Student: How does one small protein cover a site that mixes exposed aromatic rings with acidic side chains? The target is a polymerase beta nucleotidyltransferase domain-containing protein.

Its sequence is: MLFSVEEIKKRVKPVAEKYEIPVVYIFGSYARNEATNESDIDFLVETKGMPESNYWVLYGEFFEELKEAMDHDIDLVEMEALTEQHLTNYQKQFLEKMMEERIKVFEK

The starting minibinder, 69 residues long, is: SLLEELKSKLAKARLKAQFQELVKLALQAAEAVKGSDPKESAEFIATATKAKAFVKIIEMFPDPNIPNQ

In silico complex, binder last:
């Protein structure tokens, strides 16, 4: 199933609100408008505003509910995981291009 | 050099395979405890999800260098 950005926003909103996710983006093939029916939906999330108690439980539950809401295979990447200071200059340039292509699909 | 490129590609492939195995084990653990301890199951899902995200990050970098090296 191929999703429009508007359909993604619609399905993401109730799940992101439930788990108090500050920001959700898509990236990859969906953000580049190159997705096929076989493409996973790549989500990039900011988790800094999530409740710190039970974070691991809440993150796992968020993934499962988001996957269910999309009824599709998804990838879920934390923004914080991408800001590691150990990246090479080449990897930083690649990350910068990815950050430019991302599309915000939810903000609290 | 070509040899250095091959060594880097091999290290990247080994790291990816290790995280893919972690995804499988964490999902198995999540399923095993789902009925008796759903919160622990969710923690294993989070582990699997983060490992899968790391595999995605490894695949996204087209050069042979590994992020922490």
């Amino acid at each position: 199933m191929l999703f429009s950005v508007e359909e993604i926003k619609k399905r993401v909103k109730p799940v992101a609100e439930k788990y108090e996710i500050p920001v959700v983006y898509i990236f990859g093939s969906y953000a580049r408008n190159e997705a096929t029916n076989e493409s996973d939906i790549d989500f990039l999330v900011e988790t800094k505003g999530m409740p710190e108690s039970n974070y691991w439980v809440l993150y796992g539950e968020f993934f499962e509910e988001l996957k269910e809401a999309m009824d599709h295979d998804i990838d879920l990447v934390e923004m914080e995981a991408l800001t590691e200071q150990h990246l090479t200059n080449y990897q930083k340039q690649f990350l910068e291009k990815m950050m430019e292509e991302r599309i915000k699909v939810f903000e609290k | 050099s070509l040899l250095e490129e091959l060594k880097s590609k091999l290290a990247k492939a080994r790291l990816k395979a290790q995280f893919q195995e972690l995804v499988k084990l964490a999902l198995q653990a999540a399923e095993a405890v789902k009925g008796s301890d759903p919160k622990e199951s969710a923690e294993f899902i989070a582990t699997a999800t983060k490992a899968k995200a790391f595999v995605k990050i490894i695949e996204m970098f087209p050069d042979p260098n590994i992020p922490n090296q």

Tutor: It has to bury nonpolar surface while giving nearby charges a partner. This binder uses its third helix and the loop after it. All structures and outcomes here are computed predictions, untested by experiment. Each design is compared with the best so far, called the reference, initially the starting sequence.

Student: Is M60V a gain or a loss for binding?

Tutor: A predicted loss. Binder Met60 lies against target Phe27, Phe94 and Met98. Short, branched valine may fail to reach that cluster, though the variant cannot be placed reliably. Methionine stays.

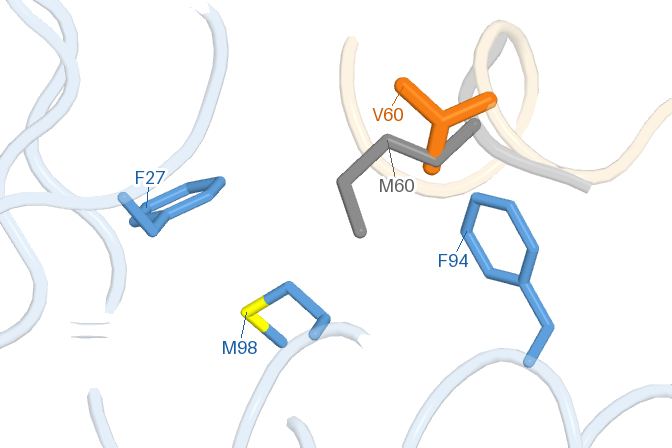
M60V overlaid on the reference pose, with the old side chain gray, the new orange, and target Phe27, Phe94 and Met98 blue. In every panel, a dashed line is a polar contact in that particular model; the text counts only contacts that most of the models share.

Student: Would I57W hurt how the binder sticks?

Tutor: Yes, it's predicted to hurt. Binder Ile57 touches target Leu82, whereas tryptophan leaves the binding arrangement uncertain. Its double ring is plausibly too bulky here, and the reference stands.

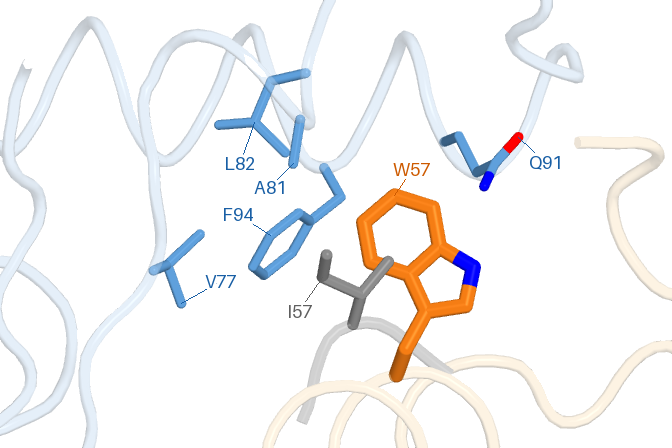
I57W among target Val77, Ala81, Leu82 and Phe94.

Student: Characterise the outcome of E43Y/F61H.

Tutor: Impaired binding is expected, so neither is kept. Binder Glu43 meets target Trp56 and Val57, while binder Phe61 meets target Leu87, Gln91 and Phe94. Polar histidine might suit that second patch poorly, but without a dependable structure or separate replacements, blame is unassigned.

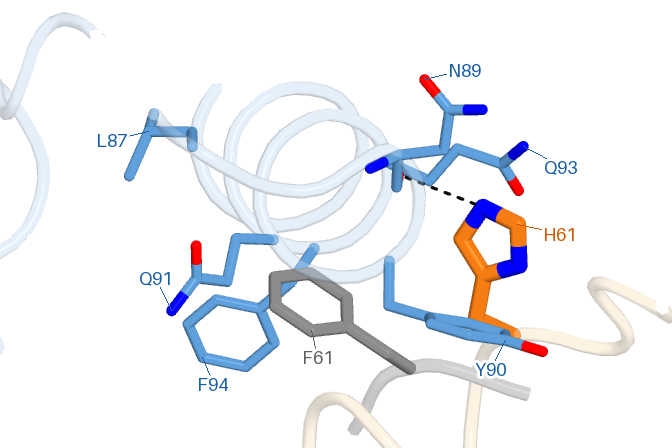
F61H near target Leu87, Gln91 and Phe94.

Student: Can I order A42S/E43Q without losing binding?

Tutor: Yes, predicted binding improves, making this the reference. Binder Ser42 keeps alanine's contact with target Val57 and adds Gly60, while binder Gln43 still meets target Trp56 and Val57. Binder Pro64 also reaches target Tyr90. Removing a charge beside nonpolar residues may help, but either replacement could be responsible.

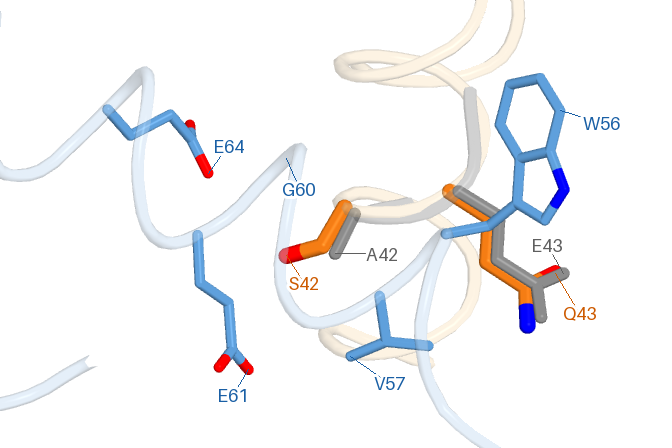
A42S/E43Q beside target Trp56, Val57 and Gly60.

Student: Is S42E/K50Y a gain or a loss?

Tutor: A large predicted loss, so both are dropped. Binder Lys50 hydrogen-bonds to target Tyr55, lies along Trp56 and Tyr59, and forms a salt bridge with Glu78. Tyrosine cannot supply that charge, and glutamate may crowd target Val57 and Gly60 where serine fits. These are inferences, since no trustworthy complex emerges.

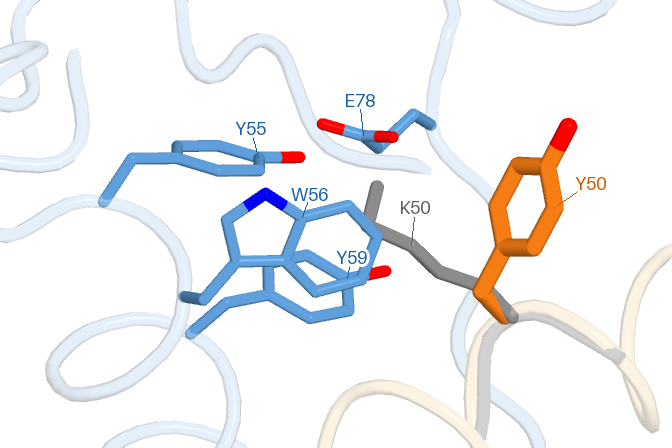
K50Y overlaid on the reference pose, with target Tyr55, Trp56, Tyr59 and Glu78.

Student: Would K50R/K52I hurt?

Tutor: Yes, it's predicted to hurt badly, and the reference stands. Arginine keeps the charge of binder Lys50, but its broad tip may fit poorly among the target's rings. Isoleucine cannot make the salt bridge from binder Lys52 to target Asp75. The new geometry is unresolved, and either could matter.

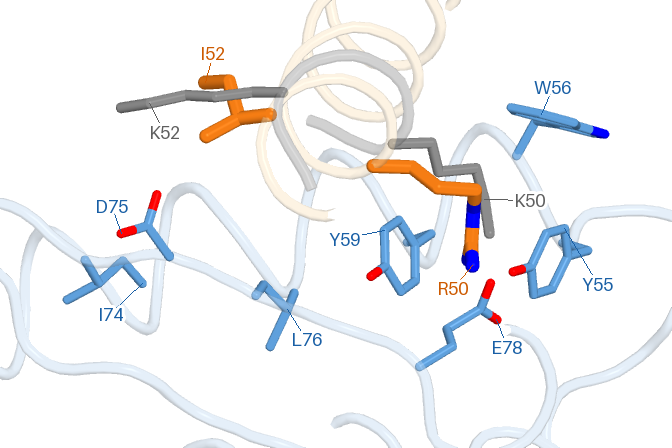
K50R/K52I overlaid on the reference pose, with target Tyr55, Asp75 and Glu78.

Student: Characterise the outcome of I45L.

Tutor: Severely impaired binding, as modelled. Binder Ile45 rests against target Gly60, Phe63 and Glu64, and leucine yields no convincing placement. The two are the same size, so where the side chain branches probably matters. Isoleucine stays.

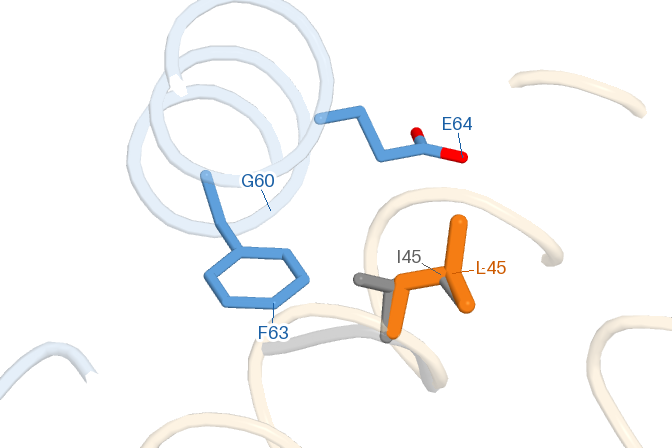
I45L overlaid on the reference pose, with target Gly60, Phe63 and Glu64.

Student: Can I order T49V without worrying about binding?

Tutor: Yes, binding is expected to improve, and this becomes the reference. Binder Val49 touches target Tyr59, Phe63 and Leu76, just as threonine does. Exchanging a hydroxyl for a methyl preserves shape and probably avoids burying a polar group in a greasy pocket.

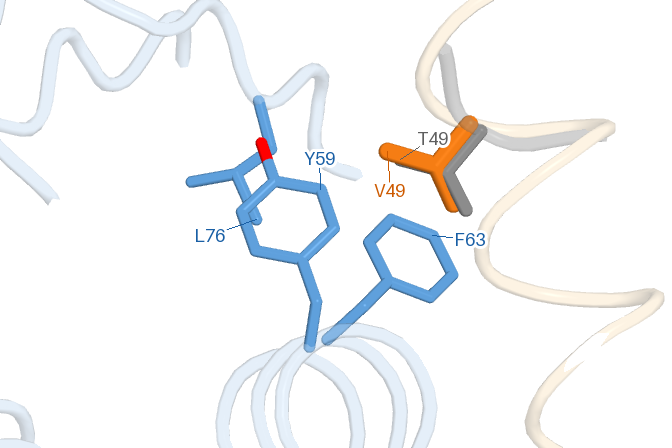
T49V against target Tyr59, Phe63 and Leu76.

Student: Is I57L a gain or a loss, in your view?

Tutor: Seemingly neither; a predicted wash. Either side chain touches target Leu82. Binder Met60 picks up contacts with target Phe27 and Phe94 without evident benefit, so the reference is unchanged.

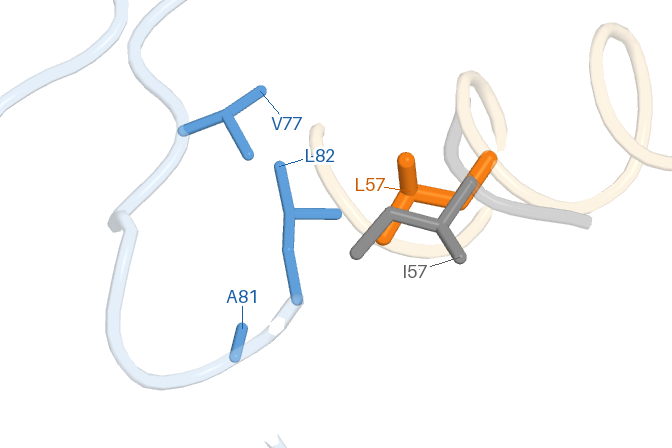
I57L near target Val77, Ala81 and Leu82.

Student: Would F54H hurt?

Tutor: No, it's predicted to help, and it joins the reference. Neither residue at binder position 54 touches the target consistently. Elsewhere, binder Ile57 gains target Ala81 and binder Met60 gains target Phe94, while binder Lys56 loses its packing against target Asp75. The contacts don't clearly explain the gain.

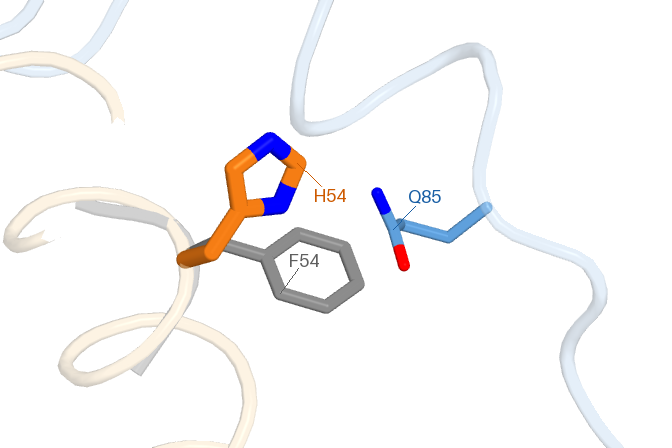
F54H with target Gln85.

Student: Characterise the outcome of K50E.

Tutor: Weaker predicted binding, so lysine stays. Binder Glu50 still touches target Trp56 but loses the Tyr55 hydrogen bond and the Tyr59 contact. The salt bridge to target Glu78 gives way to two neighbouring negative charges, which presumably repel.

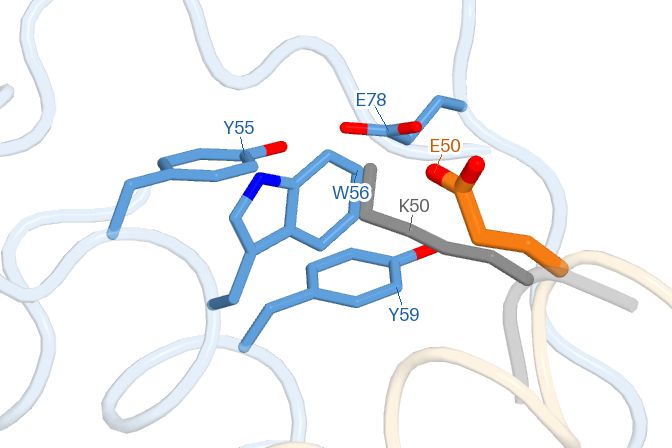
K50E among target Tyr55, Trp56, Tyr59 and Glu78.

Student: Can I order M60Q/F61Y without losing binding?

Tutor: No, computed binding drops sharply, and neither is kept. The binder shifts, and its Gln60 only grazes target Phe27 and Phe94, where methionine sits closely. Binder Tyr61 leaves target Leu82, Leu87, Gln91 and Leu95 for Gln93 and Lys97, keeping Phe94. Lost nonpolar burial is a plausible cause, though this pair cannot show which replacement matters.

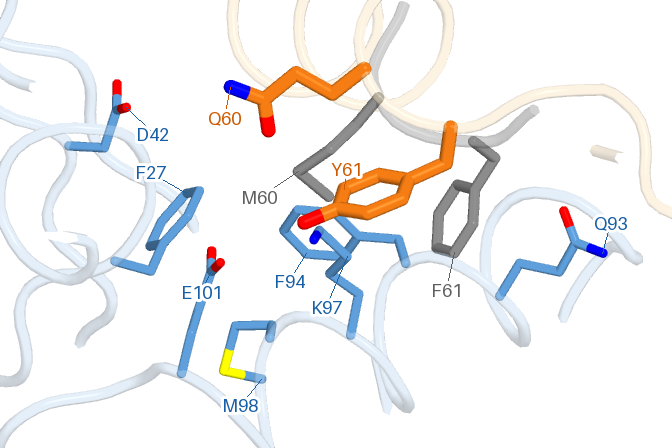
M60Q/F61Y near target Phe27, Gln93, Phe94 and Lys97.

Student: Is K39N a gain or a loss?

Tutor: Neither, by prediction. Binder Asn39 keeps lysine's contact with target Val57 but lacks its salt bridge to Glu61, suggesting that this ion pair contributes little. The reference keeps lysine.

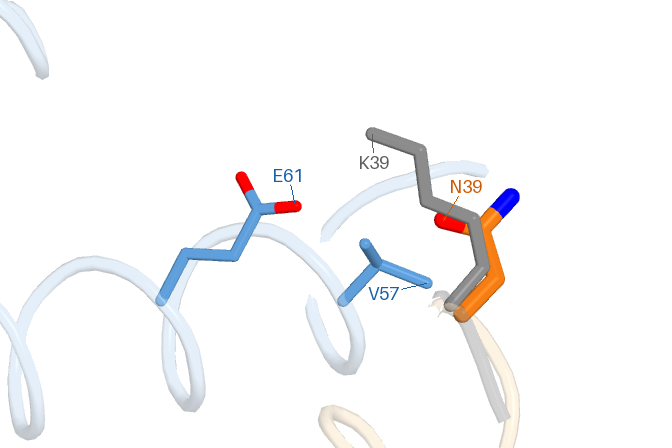
K39N beside target Val57 and Glu61.

Student: Would K56R/F61W hurt?

Tutor: Yes, it's expected to hurt, so both are dropped. Binder Arg56 preserves the salt bridge to target Asp42 and touches Asp75. Binder Trp61 leaves the patch around target Phe94 and Leu95 for Tyr90 and Gln93. The larger ring may not fit, although arginine could contribute too.

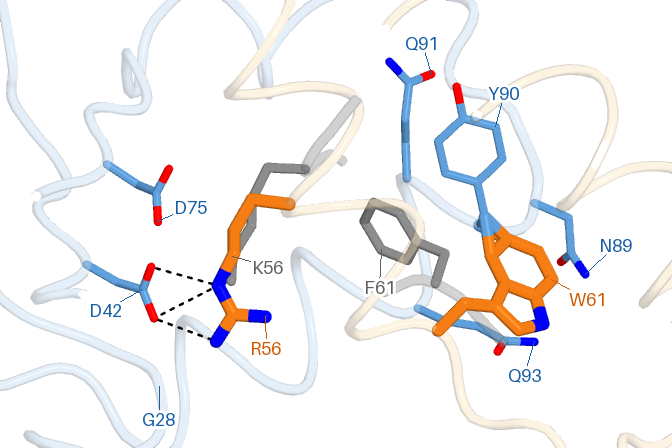
K56R/F61W with target Asp42, Asp75, Tyr90 and Gln93.

Student: Characterise the outcome of T47I/I57L.

Tutor: Improved predicted binding, giving a new reference. Binder Ile47 settles against target Trp56, which threonine only brushes, and Lys7 and Leu10 from the binder's first helix join it. Binder Leu57 keeps target Leu82 and trades Ala81 and Gln85 for Val77. Since I57L alone is neutral in an earlier reference, covering Trp56 seems the likelier cause, but T47I is not isolated.

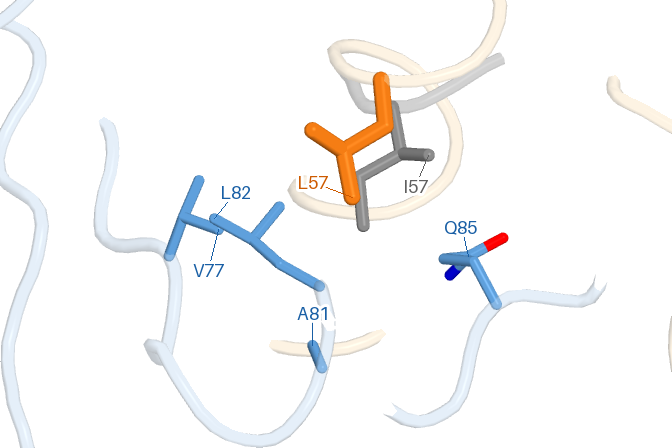
I57L among target Val77, Ala81, Leu82 and Gln85.

Student: Can I order F61Y alone without losing binding?

Tutor: Yes, predicted binding holds steady, though the reference keeps phenylalanine. Binder Tyr61 retains target Phe94 but exchanges Leu95, Met98 and a backbone hydrogen bond to Gln91 for Tyr90, Gln93 and Lys97. This hints that glutamine drives the M60Q/F61Y loss, although the references differ.

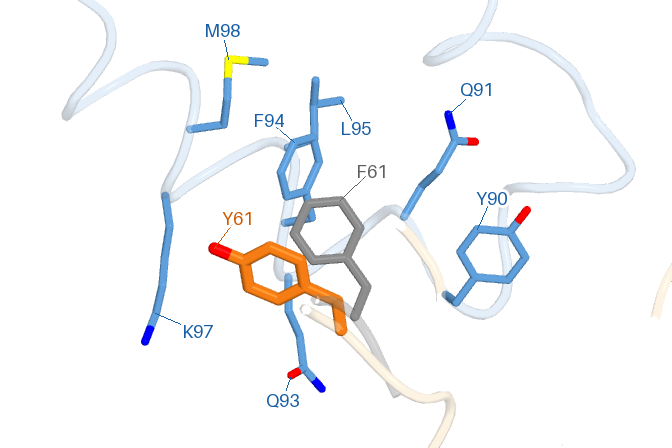
F61Y near target Tyr90, Gln91, Phe94 and Lys97.

Student: Is Q43V/I47W a gain or a loss?

Tutor: A predicted loss, so the reference stands. Both binder positions still touch target Trp56, and position 43 keeps target Val57. However, binder Lys7 and Leu10 lose Trp56, and binder Leu57 loses target Val77. Perhaps the bulky tryptophan displaces the first helix, though valine may share the blame.

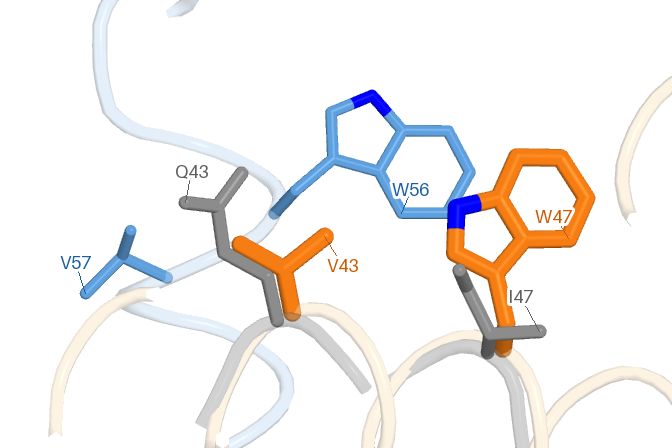
Q43V/I47W beside target Trp56 and Val57.

Student: Would A46I/I47Q hurt?

Tutor: Yes, it's predicted to hurt greatly, and neither is kept. Binder Ala46 tucks against target Trp56 and Tyr59, possibly leaving no room for isoleucine. Glutamine would also make the cover from binder position 47 over Trp56 more polar. With no reliable placement, both explanations are tentative.

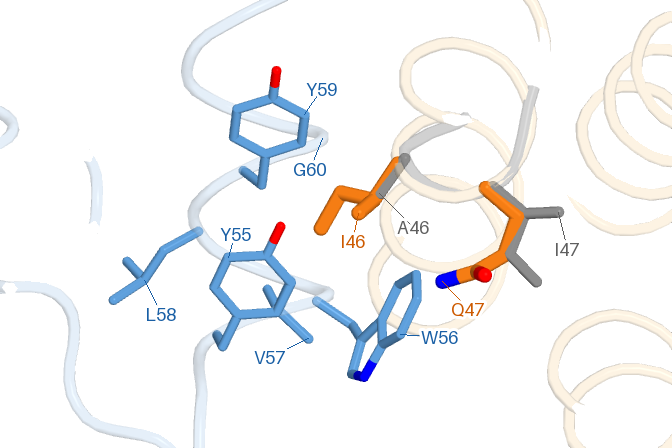
A46I/I47Q overlaid on the reference pose, with target Trp56 and Tyr59.

Student: Which design is best overall?

Tutor: The one carrying A42S/E43Q/T47I/T49V/F54H/I57L. It is predicted to bind far better than the start, with a confidently modelled interface.

Its sequence is: SLLEELKSKLAKARLKAQFQELVKLALQAAEAVKGSDPKESSQFIAIAVKAKAHVKLIEMFPDPNIPNQ

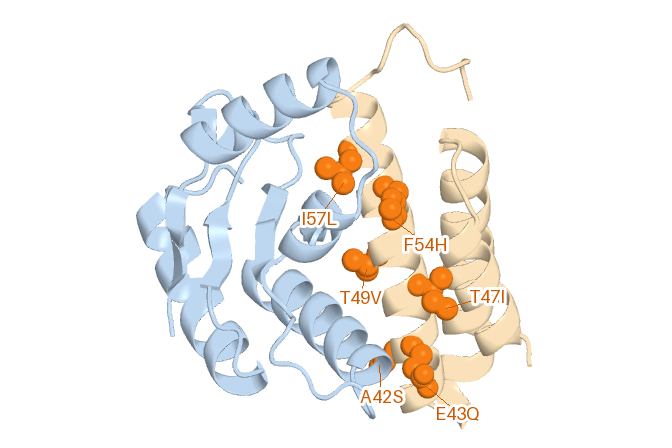
The whole final complex, with the target pale blue, the binder pale orange and side chains that differ from the start as orange spheres.

Student: What does this target want from a binder?

Tutor: The predictions favor a closely fitted, largely nonpolar helix face. Binder Ile45, Ala46, Ile47 and Val49 cover the target surface around Trp56, Tyr59 and Phe63, with uncharged binder Ser42 and Gln43 alongside. Further along, they favor leucine or isoleucine at binder position 57 against target Leu82, a long, flexible methionine at 60 near target Phe27, and phenylalanine or tyrosine at 61 against target Phe94. Histidine is preferred to phenylalanine at binder position 54, for unclear reasons.

Positive side chains meet the acids. Binder Lys50, paired with target Glu78, has the clearest support. Binder Lys52 and Lys56 face target Asp40, Asp42 and Asp75, though neither is varied alone, and the charge on binder Lys39 appears dispensable.

In the binder, the predictions argue against an acid at 50, leucine at 45, tryptophan at 57 and valine at 60. Less certainly, because the replacements come in pairs, they disfavor extra bulk at 46, tryptophan at 47 or 61, and a polar side chain at 60.